The surface this nanobody covers on its target, a protein annotated as Pathogenicity locus, is made of helices and adjoining loops, with hydrophobic side chains lying among charged ones. All structures and changes in binding described here are predictions, and none has been measured.

The target sequence is: MKDALLDLGYERVGDLRGADPEKMYADLCRQRKAAVDRCVLYVFRCAVYFASQTVHDPELLKWWRWKDKPAREASE

The starting nanobody (VHH) is: QVQLQESGGGLVQAGGSLRLSCAASGNSFEDLSLGWYRQAPGKEREFVAGILLDLTLYADSVKGRFTISRDNAKNTVYLQMNSLKPEDTAVYYCAADSEDDDDDYWGQGTQVTVSS

Predicted structure:
Amino acid sequence: MKDALLDLGYERVGDLRGADPEKMYADLCRQRKAAVDRCVLYVFRCAVYFASQTVHDPELLKWWRWKDKPAREASE
Amino acid sequence: QVQLQESGGGLVQAGGSLRLSCAASGNSFEDLSLGWYRQAPGKEREFVAGILLDLTLYADSVKGRFTISRDNAKNTVYLQMNSLKPEDTAVYYCAADSEDDDDDYWGQGTQVTVSS
């Protein structure tokens, strides 16, 4: 996970403020010339959220809540 | 199913250090999202530190003072708390969450009291 952020040019989580996790994932897959495990995308979404907020919802710090569709959030 | 047991809390003077431990039992420890939360009297529970896969996150109020780590061989997550302040006084909860089931797993909590 830390290596993926470094490969994309981010040195720390705070550098993710304003980043696009979908583009980050796409760029990573292109660099590695392979489909990266989708859990990495979910962690990117969570990490960008964390870096972009000063107050954090504990439920949104769970990386699996950031799966491809936030249907659970919409239905709750 | 995951069961969590916290330990290491206590009374400490401001500027001191404590190390909290959270032993996990159950399946798939390595796949868990693990973290520490705290709740002071009359306040909402707040995030302290967490591990997302191998990425560590910290609340701004503890960054630089607290370090979260895990030992997969011992199924244990740790919170090293340095330079403690009275505002760190709270019940600290270990939390684990698994993508395989929607239930949150919480320990019983361990009291940390920092006296000035």

Numbering runs sequentially along each chain, without an antibody scheme. Every mutation is in the binder, and each variant is made from and compared with the parent, the best design so far.

What happens when Asp54Ser and Leu55Asn in CDR2 are combined with Glu99Arg in CDR3?

The starting design has no reliably modelled position on the target, so the old residues have no known partners. The result is a predicted loss. The variant sheds two negative charges and gains a positive one, but its placement is also uncertain, leaving no contacts to explain the result.

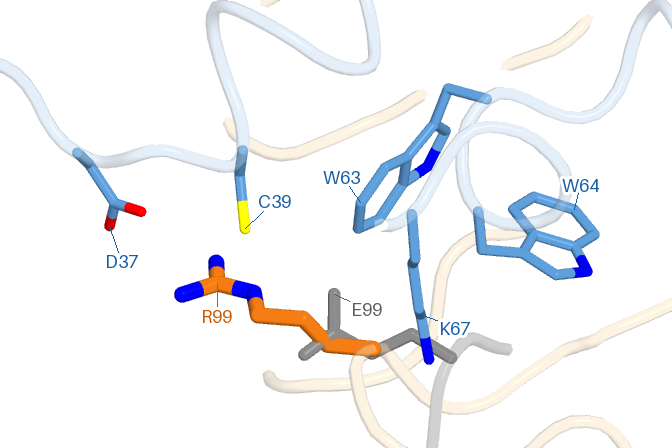
Glu99Arg is shown with the old side chain in gray, the new one in orange, and target residues including Trp63, Trp64 and Lys67 in blue. Here and below, any dashes link polar atoms that lie close in one sampled model; the discussion ignores those that don't recur across predictions.

How do Ser33Trp, Leu57Glu and Asp104Asn fare?

These mutations put a large ring in CDR1, add an acid to CDR2 and remove one from CDR3. Together they are expected to hurt. No dependable binding arrangement emerges, and the loss cannot be assigned to any one of them.

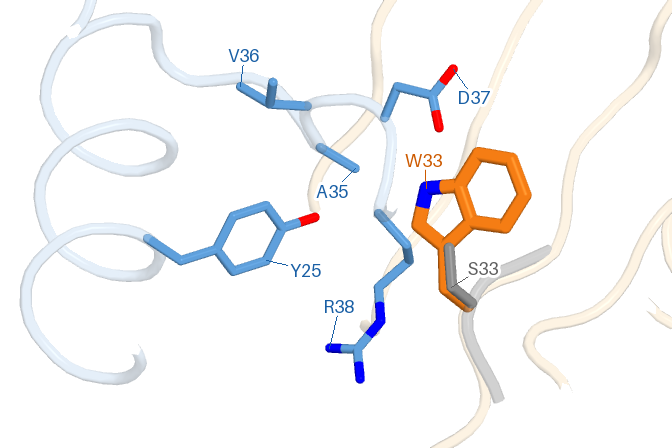
Ser33Trp is overlaid near target Tyr25, Val36, Asp37 and Arg38.

What about Asp54Asn, Leu57Pro and Ser98Phe?

CDR2 loses a charge and takes a proline, while CDR3 gains an aromatic ring. By the model, this variant is less likely to bind. Proline restricts the backbone and might distort CDR2, though there is no trustworthy complex to check that against.

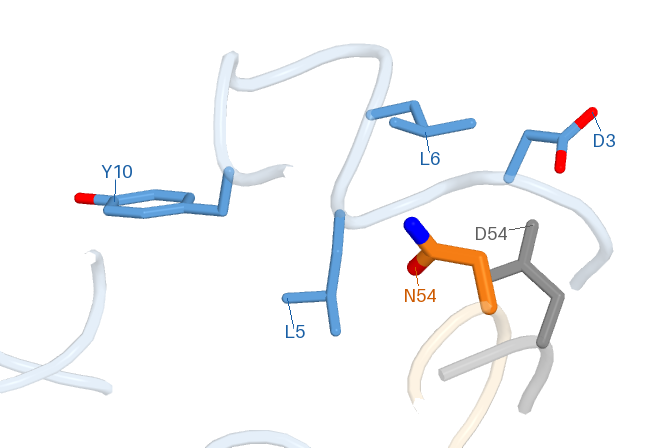
Asp54Asn is overlaid beside target Asp3, Leu5, Leu6 and Tyr10.

What do Leu55Asn and Glu99Arg do as a pair?

This repeats the first variant while keeping the binder's Asp54. It is inferior to the starting design by the score, and its position remains unresolved. The pair therefore carries a cost in this background even with position 54 untouched.

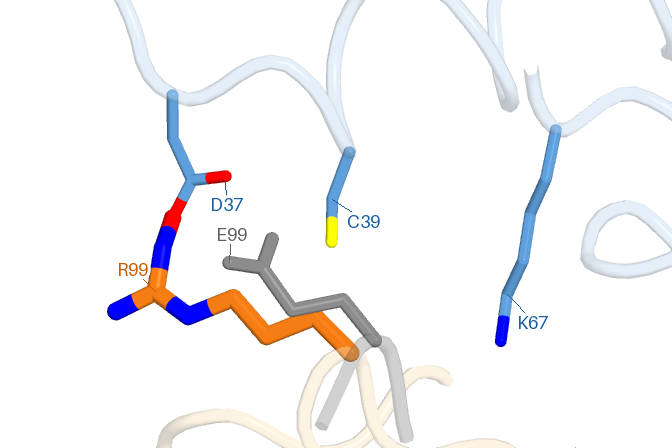
Glu99Arg is overlaid near target Asp37, Cys39 and Lys67.

What comes of Asp54Asn with Glu99Trp?

Two binder acids give way to an amide and a bulky aromatic, a change expected to reduce affinity. Tryptophan can bury a large surface, but here it brings no convincing fit to the target.

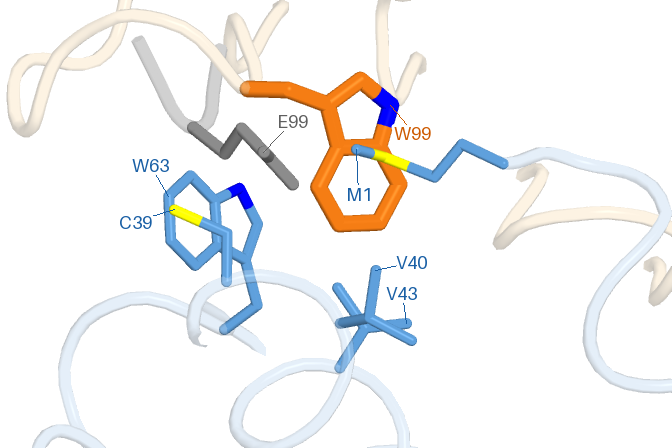
Glu99Trp is overlaid among target Met1, Cys39, Val43 and Trp63.

How do Asp54Ser and Leu55Asn behave with CDR3 left alone?

Two neighbours in CDR2 become polar and uncharged, and the outcome is a predicted loss. The complex is again too uncertain to interpret, although omitting Glu99Arg evidently does not rescue the first variant.

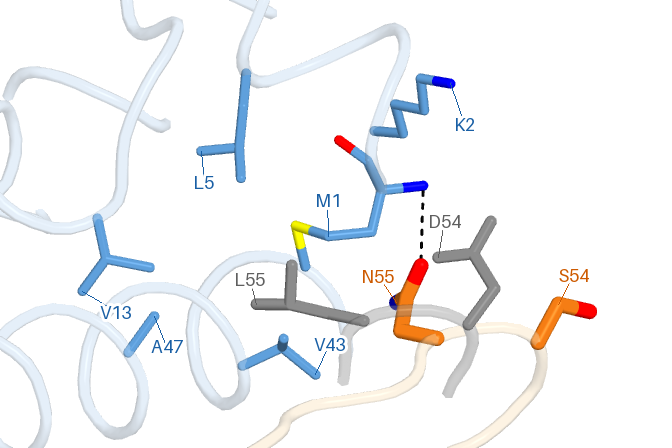
Leu55Asn and Asp54Ser appear with target Met1, Leu5, Val13 and Val43.

What is the effect of Ser33Met and Leu52Tyr?

Both mutations enlarge a side chain, one in CDR1 and the other in CDR2. The variant is inferior by the score, with no reliable contacts to say why. The starting design is still the parent.

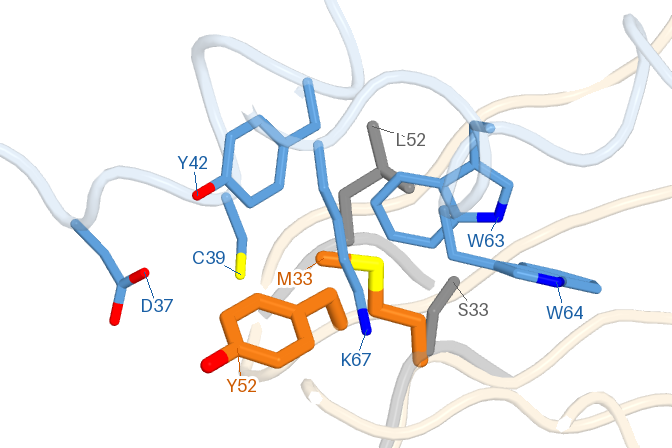
Leu52Tyr and Ser33Met are overlaid near target Cys39, Tyr42, Trp63 and Trp64.

What follows from Ser33Gln and Asp54Thr?

A longer amide replaces the CDR1 serine and a neutral hydroxyl replaces the CDR2 acid, neither of which has an assignable contact. The result is a predicted gain, and this variant becomes the parent.

The binder now takes a well-defined position. Its Gln33 hydrogen bonds to the backbone of target Leu61 and Trp63 and rests against Trp64. Its Thr54 lies against target Met1 and hydrogen bonds to that residue's backbone. Anchoring two loops probably helps settle the complex, though the mutations' shares cannot be separated.

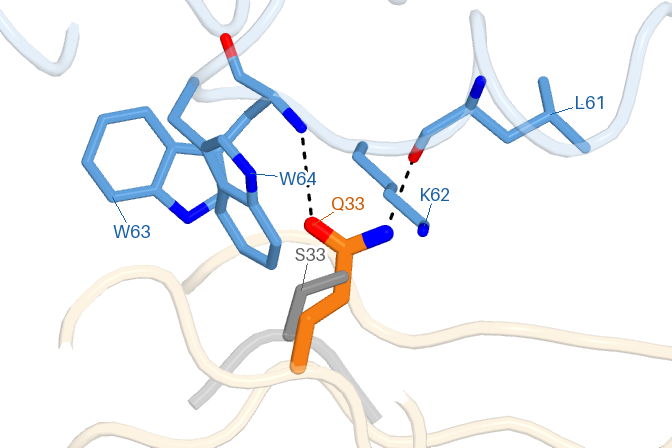
Ser33Gln is shown with target Leu61, Lys62, Trp63 and Trp64.

How does the design respond to Thr54Ser and Asp97Ser?

In the parent, Thr54 touches and hydrogen bonds to target Met1, while Asp97 in CDR3 sits against target Lys62 and Trp64. The pair is expected to enhance affinity, and both serines are carried forward.

Ser54 keeps the hydrogen bond but gives up the packing, and Ser97 has the same neighbours as the aspartate. Elsewhere, binder Asp102 loses a salt bridge to target Arg65. These contacts do not explain the gain. One possibility is that a neutral serine costs less to shield from water beside a tryptophan than an acid does.

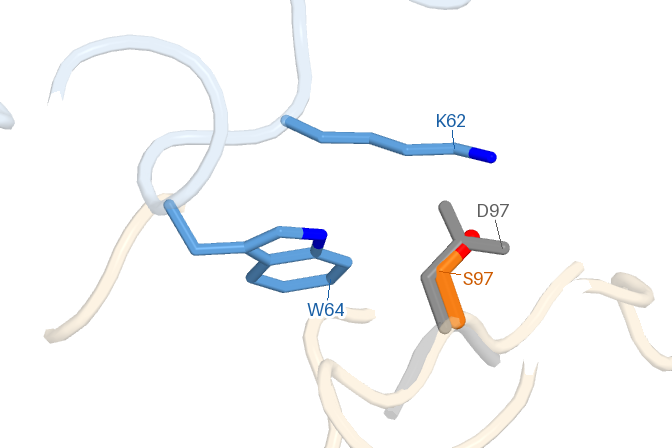
Asp97Ser is shown beside target Lys62 and Trp64.

What happens when Leu55Asn and Glu99Arg are tried on this parent, along with Asp104Ile?

Binder Leu55 contacts target Met1, Val13 and Val43. Glu99 leans on target Trp64 and forms a salt bridge with Lys67, while Asp104 pairs with target Lys62 but lies near the like charge of target Glu59. The predicted gain is large, and all three mutations enter the parent.

The binder shifts on the target. Asn55 hydrogen bonds to the backbone of target Ala4 and Leu5 and touches Leu5 and Val43. Arg99 lies against target Trp63 and Trp64, and Ile104 against target Pro58 and Lys62. The binder's Tyr37, Phe47 and Leu52 pick up contacts with target Pro58, Val13 and Val43, respectively, while its Gln33 and Ser54 lose their hydrogen bonds to the target backbone.

New hydrogen bonds, wider packing and relief of charge repulsion plausibly outweigh what is lost. Context matters, since Leu55Asn and Glu99Arg together are a predicted loss in the starting design. The difference could lie in Ile104, in the inherited mutations, or in both.

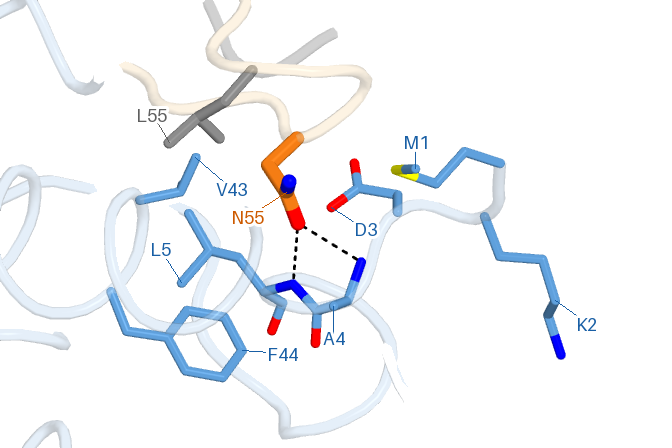
Leu55Asn is shown among target Met1, Ala4, Leu5 and Val43.

Where do Leu52Gln, Arg99Tyr and Asp102Asn lead?

Leu52 in CDR2 nestles among target Val43, Cys46, Leu61 and Trp63. In CDR3, Arg99 touches target Trp63 and Trp64, and Asp102 has a backbone hydrogen bond to target Lys62 and, in this parent, a salt bridge to Arg65. The model finds the variant far less likely to bind, and the parent stands.

The binder can no longer be placed with confidence. A polar amide in a hydrophobic patch is one likely cost, and removing the charge that pairs with target Arg65 is another. The tyrosine's part is unknown.

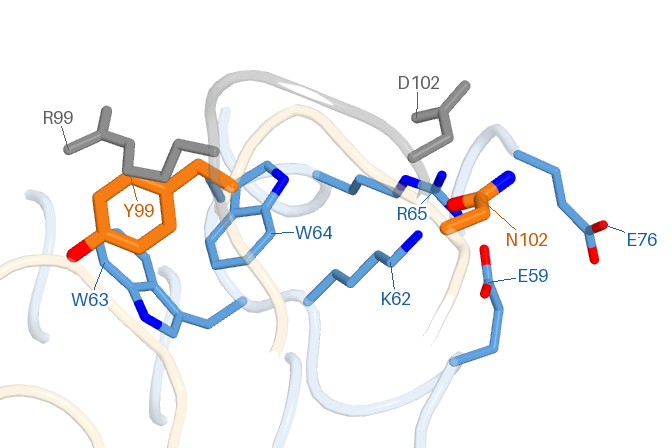
Asp102Asn and Arg99Tyr are overlaid near target Lys62, Trp63, Trp64 and Arg65.

How do Leu53Met, Ser97Glu and Arg99Met compare with the parent?

Leu53 in CDR2 fits against target Met1, Cys39, Val43 and Trp63. Ser97 touches target Lys62 and Trp64, and Arg99 meets both target tryptophans. The variant is far inferior by the score and is not kept.

Its complex is too uncertain to yield contacts. Glu97 restores an acid, with added length, where removing one accompanied a gain, and methionine may fill the space around position 53 less snugly than branched leucine. Neither idea is tested alone.

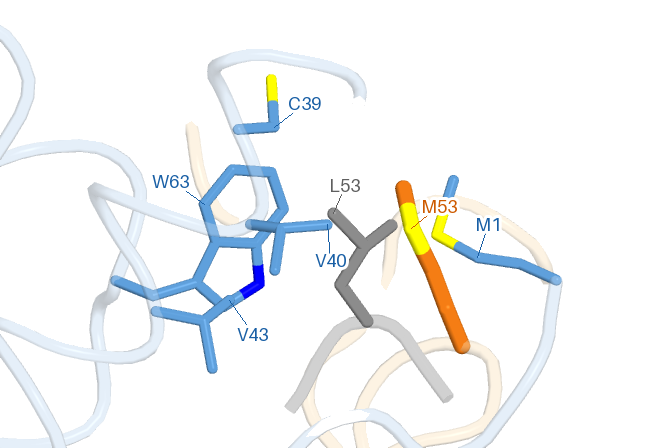
Leu53Met is overlaid among target Met1, Cys39, Val43 and Trp63.

What if CDR2 takes Ser54Gln, Leu57Pro and Tyr58Phe?

Ser54 touches target Met1, and Leu57 lies against target Arg12, Val13, Leu16 and Phe50. Tyr58 contacts target Glu11 and pairs backbone to backbone with Glu11 and Val13. These mutations are expected to hurt badly, so the parent is unchanged.

No clear binding arrangement survives. Proline is the likeliest cause, because it removes leucine's packing and could bend the backbone beside those hydrogen bonds. It also appears in an earlier losing variant, though never alone. Phenylalanine could in principle keep the backbone pairing.

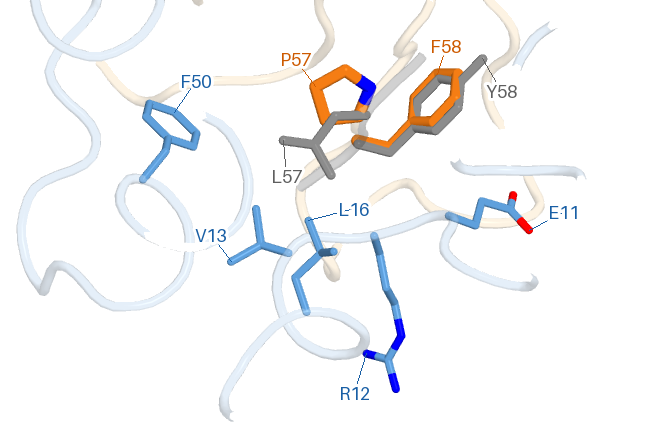
Leu57Pro and Tyr58Phe are overlaid beside target Glu11, Arg12, Val13 and Phe50.

What does restoring two starting residues, through Gln33Ser and Arg99Glu, do?

The parent's Gln33 rests on target Leu61 and Trp64, and its Arg99 on target Trp63 and Trp64. Predicted binding is about the same, and the parent is retained.

Ser33 keeps both neighbours and adds a hydrogen bond to the backbone of target Leu61, while Glu99 touches only target Trp64. Binder Phe47 trades target Phe50 and Leu61 for Leu60, binder Leu53 gains target Val40, and binder Leu57 loses target Phe50. Gln33 and Arg99 thus seem dispensable at this stage, although opposing effects could be cancelling. This points toward Asn55, Ile104 or both as the more important part of the earlier large gain.

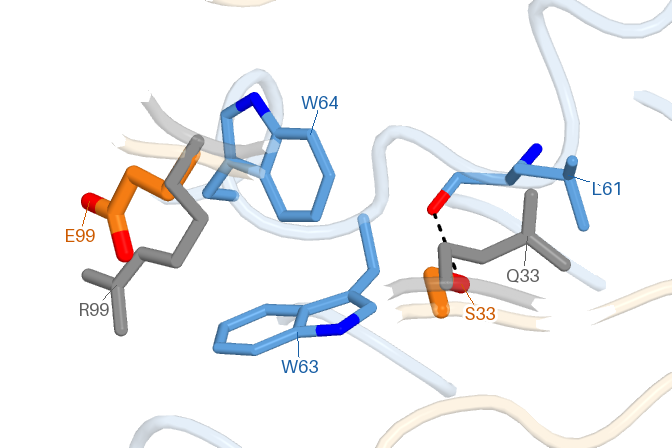
Gln33Ser and Arg99Glu are shown with target Leu61, Trp63 and Trp64.

What results from Ser54Ala, Ser97Arg and Arg99Asn?

Ser54 sits by target Met1, Ser97 by target Lys62 and Trp64, and Arg99 by the target's tryptophan pair. A large predicted loss follows, and the mutations are dropped.

The model no longer settles on a complex. Since position 99 accepts glutamate in the previous variant, suspicion falls more on Arg97, which may crowd target Trp64 and repel Lys62. The other two mutations could still contribute.

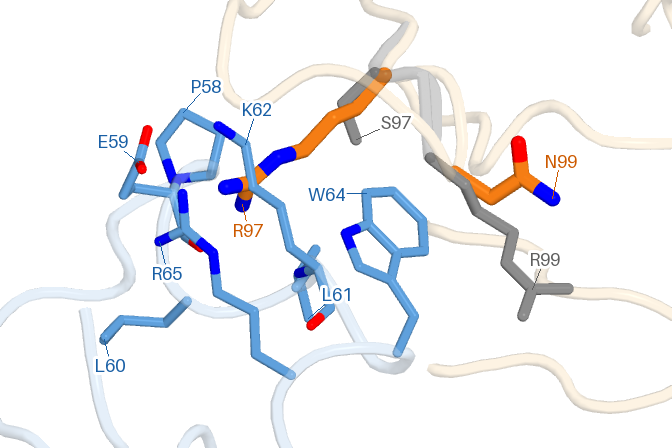
Ser97Arg and Arg99Asn are overlaid near target Leu61, Lys62, Trp64 and Arg65.

How do two tyrosines, Asn55Tyr and Leu57Tyr, affect CDR2?

Asn55 hydrogen bonds to the backbone of target Ala4 and Leu5, and Leu57 covers target Arg12, Val13, Leu16 and Phe50. The pair is expected to reduce affinity sharply, leaving the parent in place.

New contacts cannot be read with any certainty. Both rings may be too large for these sites, and Tyr55 lacks the amide that lets asparagine bond to the target backbone.

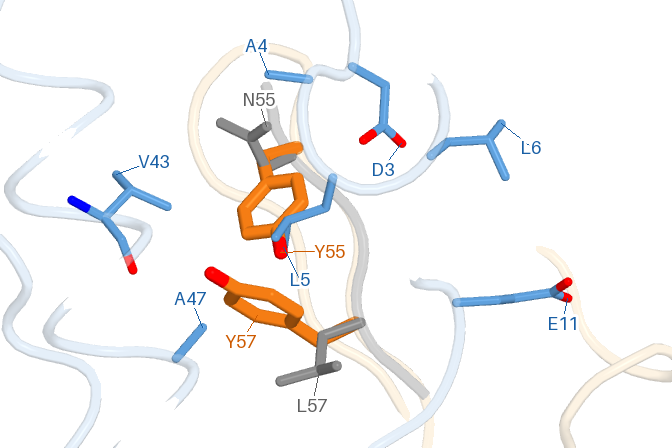
Asn55Tyr and Leu57Tyr are overlaid near target Ala4, Leu5, Glu11 and Val43.

What do Leu52Met, Ala59Gly and Asp102Gly bring?

Leu52 contacts target Val43, Cys46, Leu61 and Trp63, while Ala59 in CDR2 only grazes target Arg12 and Val13. Asp102 bonds to target Lys62 and Arg65. By the model, the variant is much less likely to bind, and it is set aside.

It has no dependable placement. Two glycines may loosen the loops, Gly102 cannot form the salt bridge, and methionine may fit less well than leucine. Both variants that alter position 52 also alter 102, so those effects remain entangled.

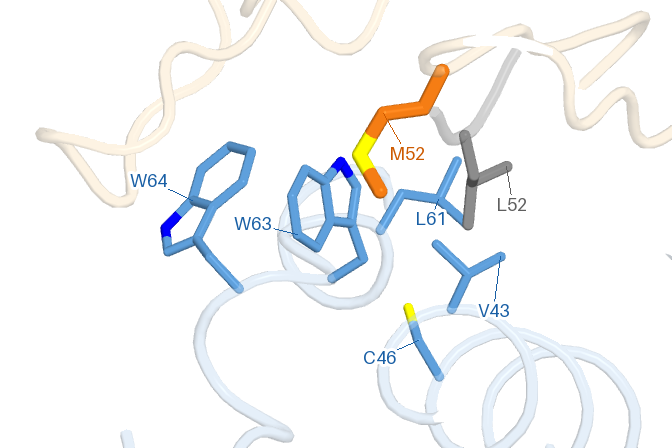
Leu52Met is overlaid among target Val43, Cys46, Leu61 and Trp63.

Which design is best overall?

It is the variant that combines Ser33Gln, Asp54Ser, Leu55Asn, Asp97Ser, Glu99Arg and Asp104Ile. It shows a large predicted gain over the start and has a confidently modelled interface.

Its sequence is: QVQLQESGGGLVQAGGSLRLSCAASGNSFEDLQLGWYRQAPGKEREFVAGILLSNTLYADSVKGRFTISRDNAKNTVYLQMNSLKPEDTAVYYCAASSRDDDDIYWGQGTQVTVSS

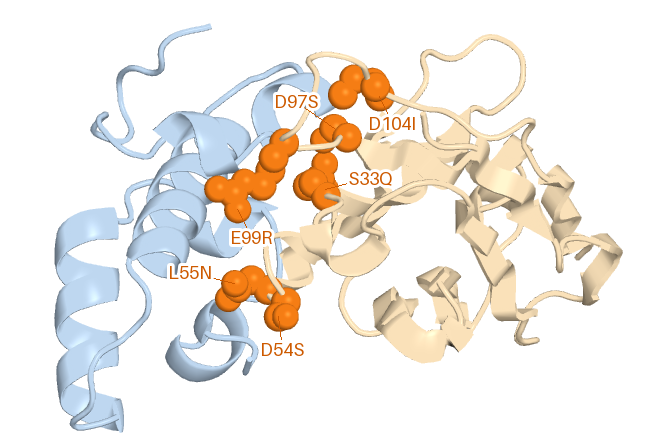
The whole complex is shown with the target in pale blue, the binder in pale orange, and side chains that differ from the start as orange spheres.

What does this target want from a binder?

The predictions favor an interface built around CDR2. Leucines at binder positions 52 and 53 cover the patch around target Val43 and Trp63, and another at 57 meets target Val13, Leu16 and Phe50. Between them, a small neutral residue suits 54 and asparagine at 55 bonds to the target backbone. Binder Thr56 hydrogen bonds to target Asp3, and binder Tyr58 pairs with the backbone of target Glu11 and Val13.

In CDR3, they favor a small uncharged side chain at 97, an acid at 102 facing target Arg65, and a hydrophobic residue at 104 beside target Pro58. Binder positions 33 and 99 appear more tolerant. The unmutated framework also takes part: Tyr37 and Trp106 meet target Pro58, Phe47 adds hydrophobic packing, and Asp60 forms salt bridges with target Arg12 and Arg17.

The predictions disfavor replacing the CDR2 leucines, placing large rings at 55 and 57, putting a long charged residue at 97, and removing the acid at 102. Each of these preferences comes from mutations made in groups, so it is firmer for the combination than for any single residue.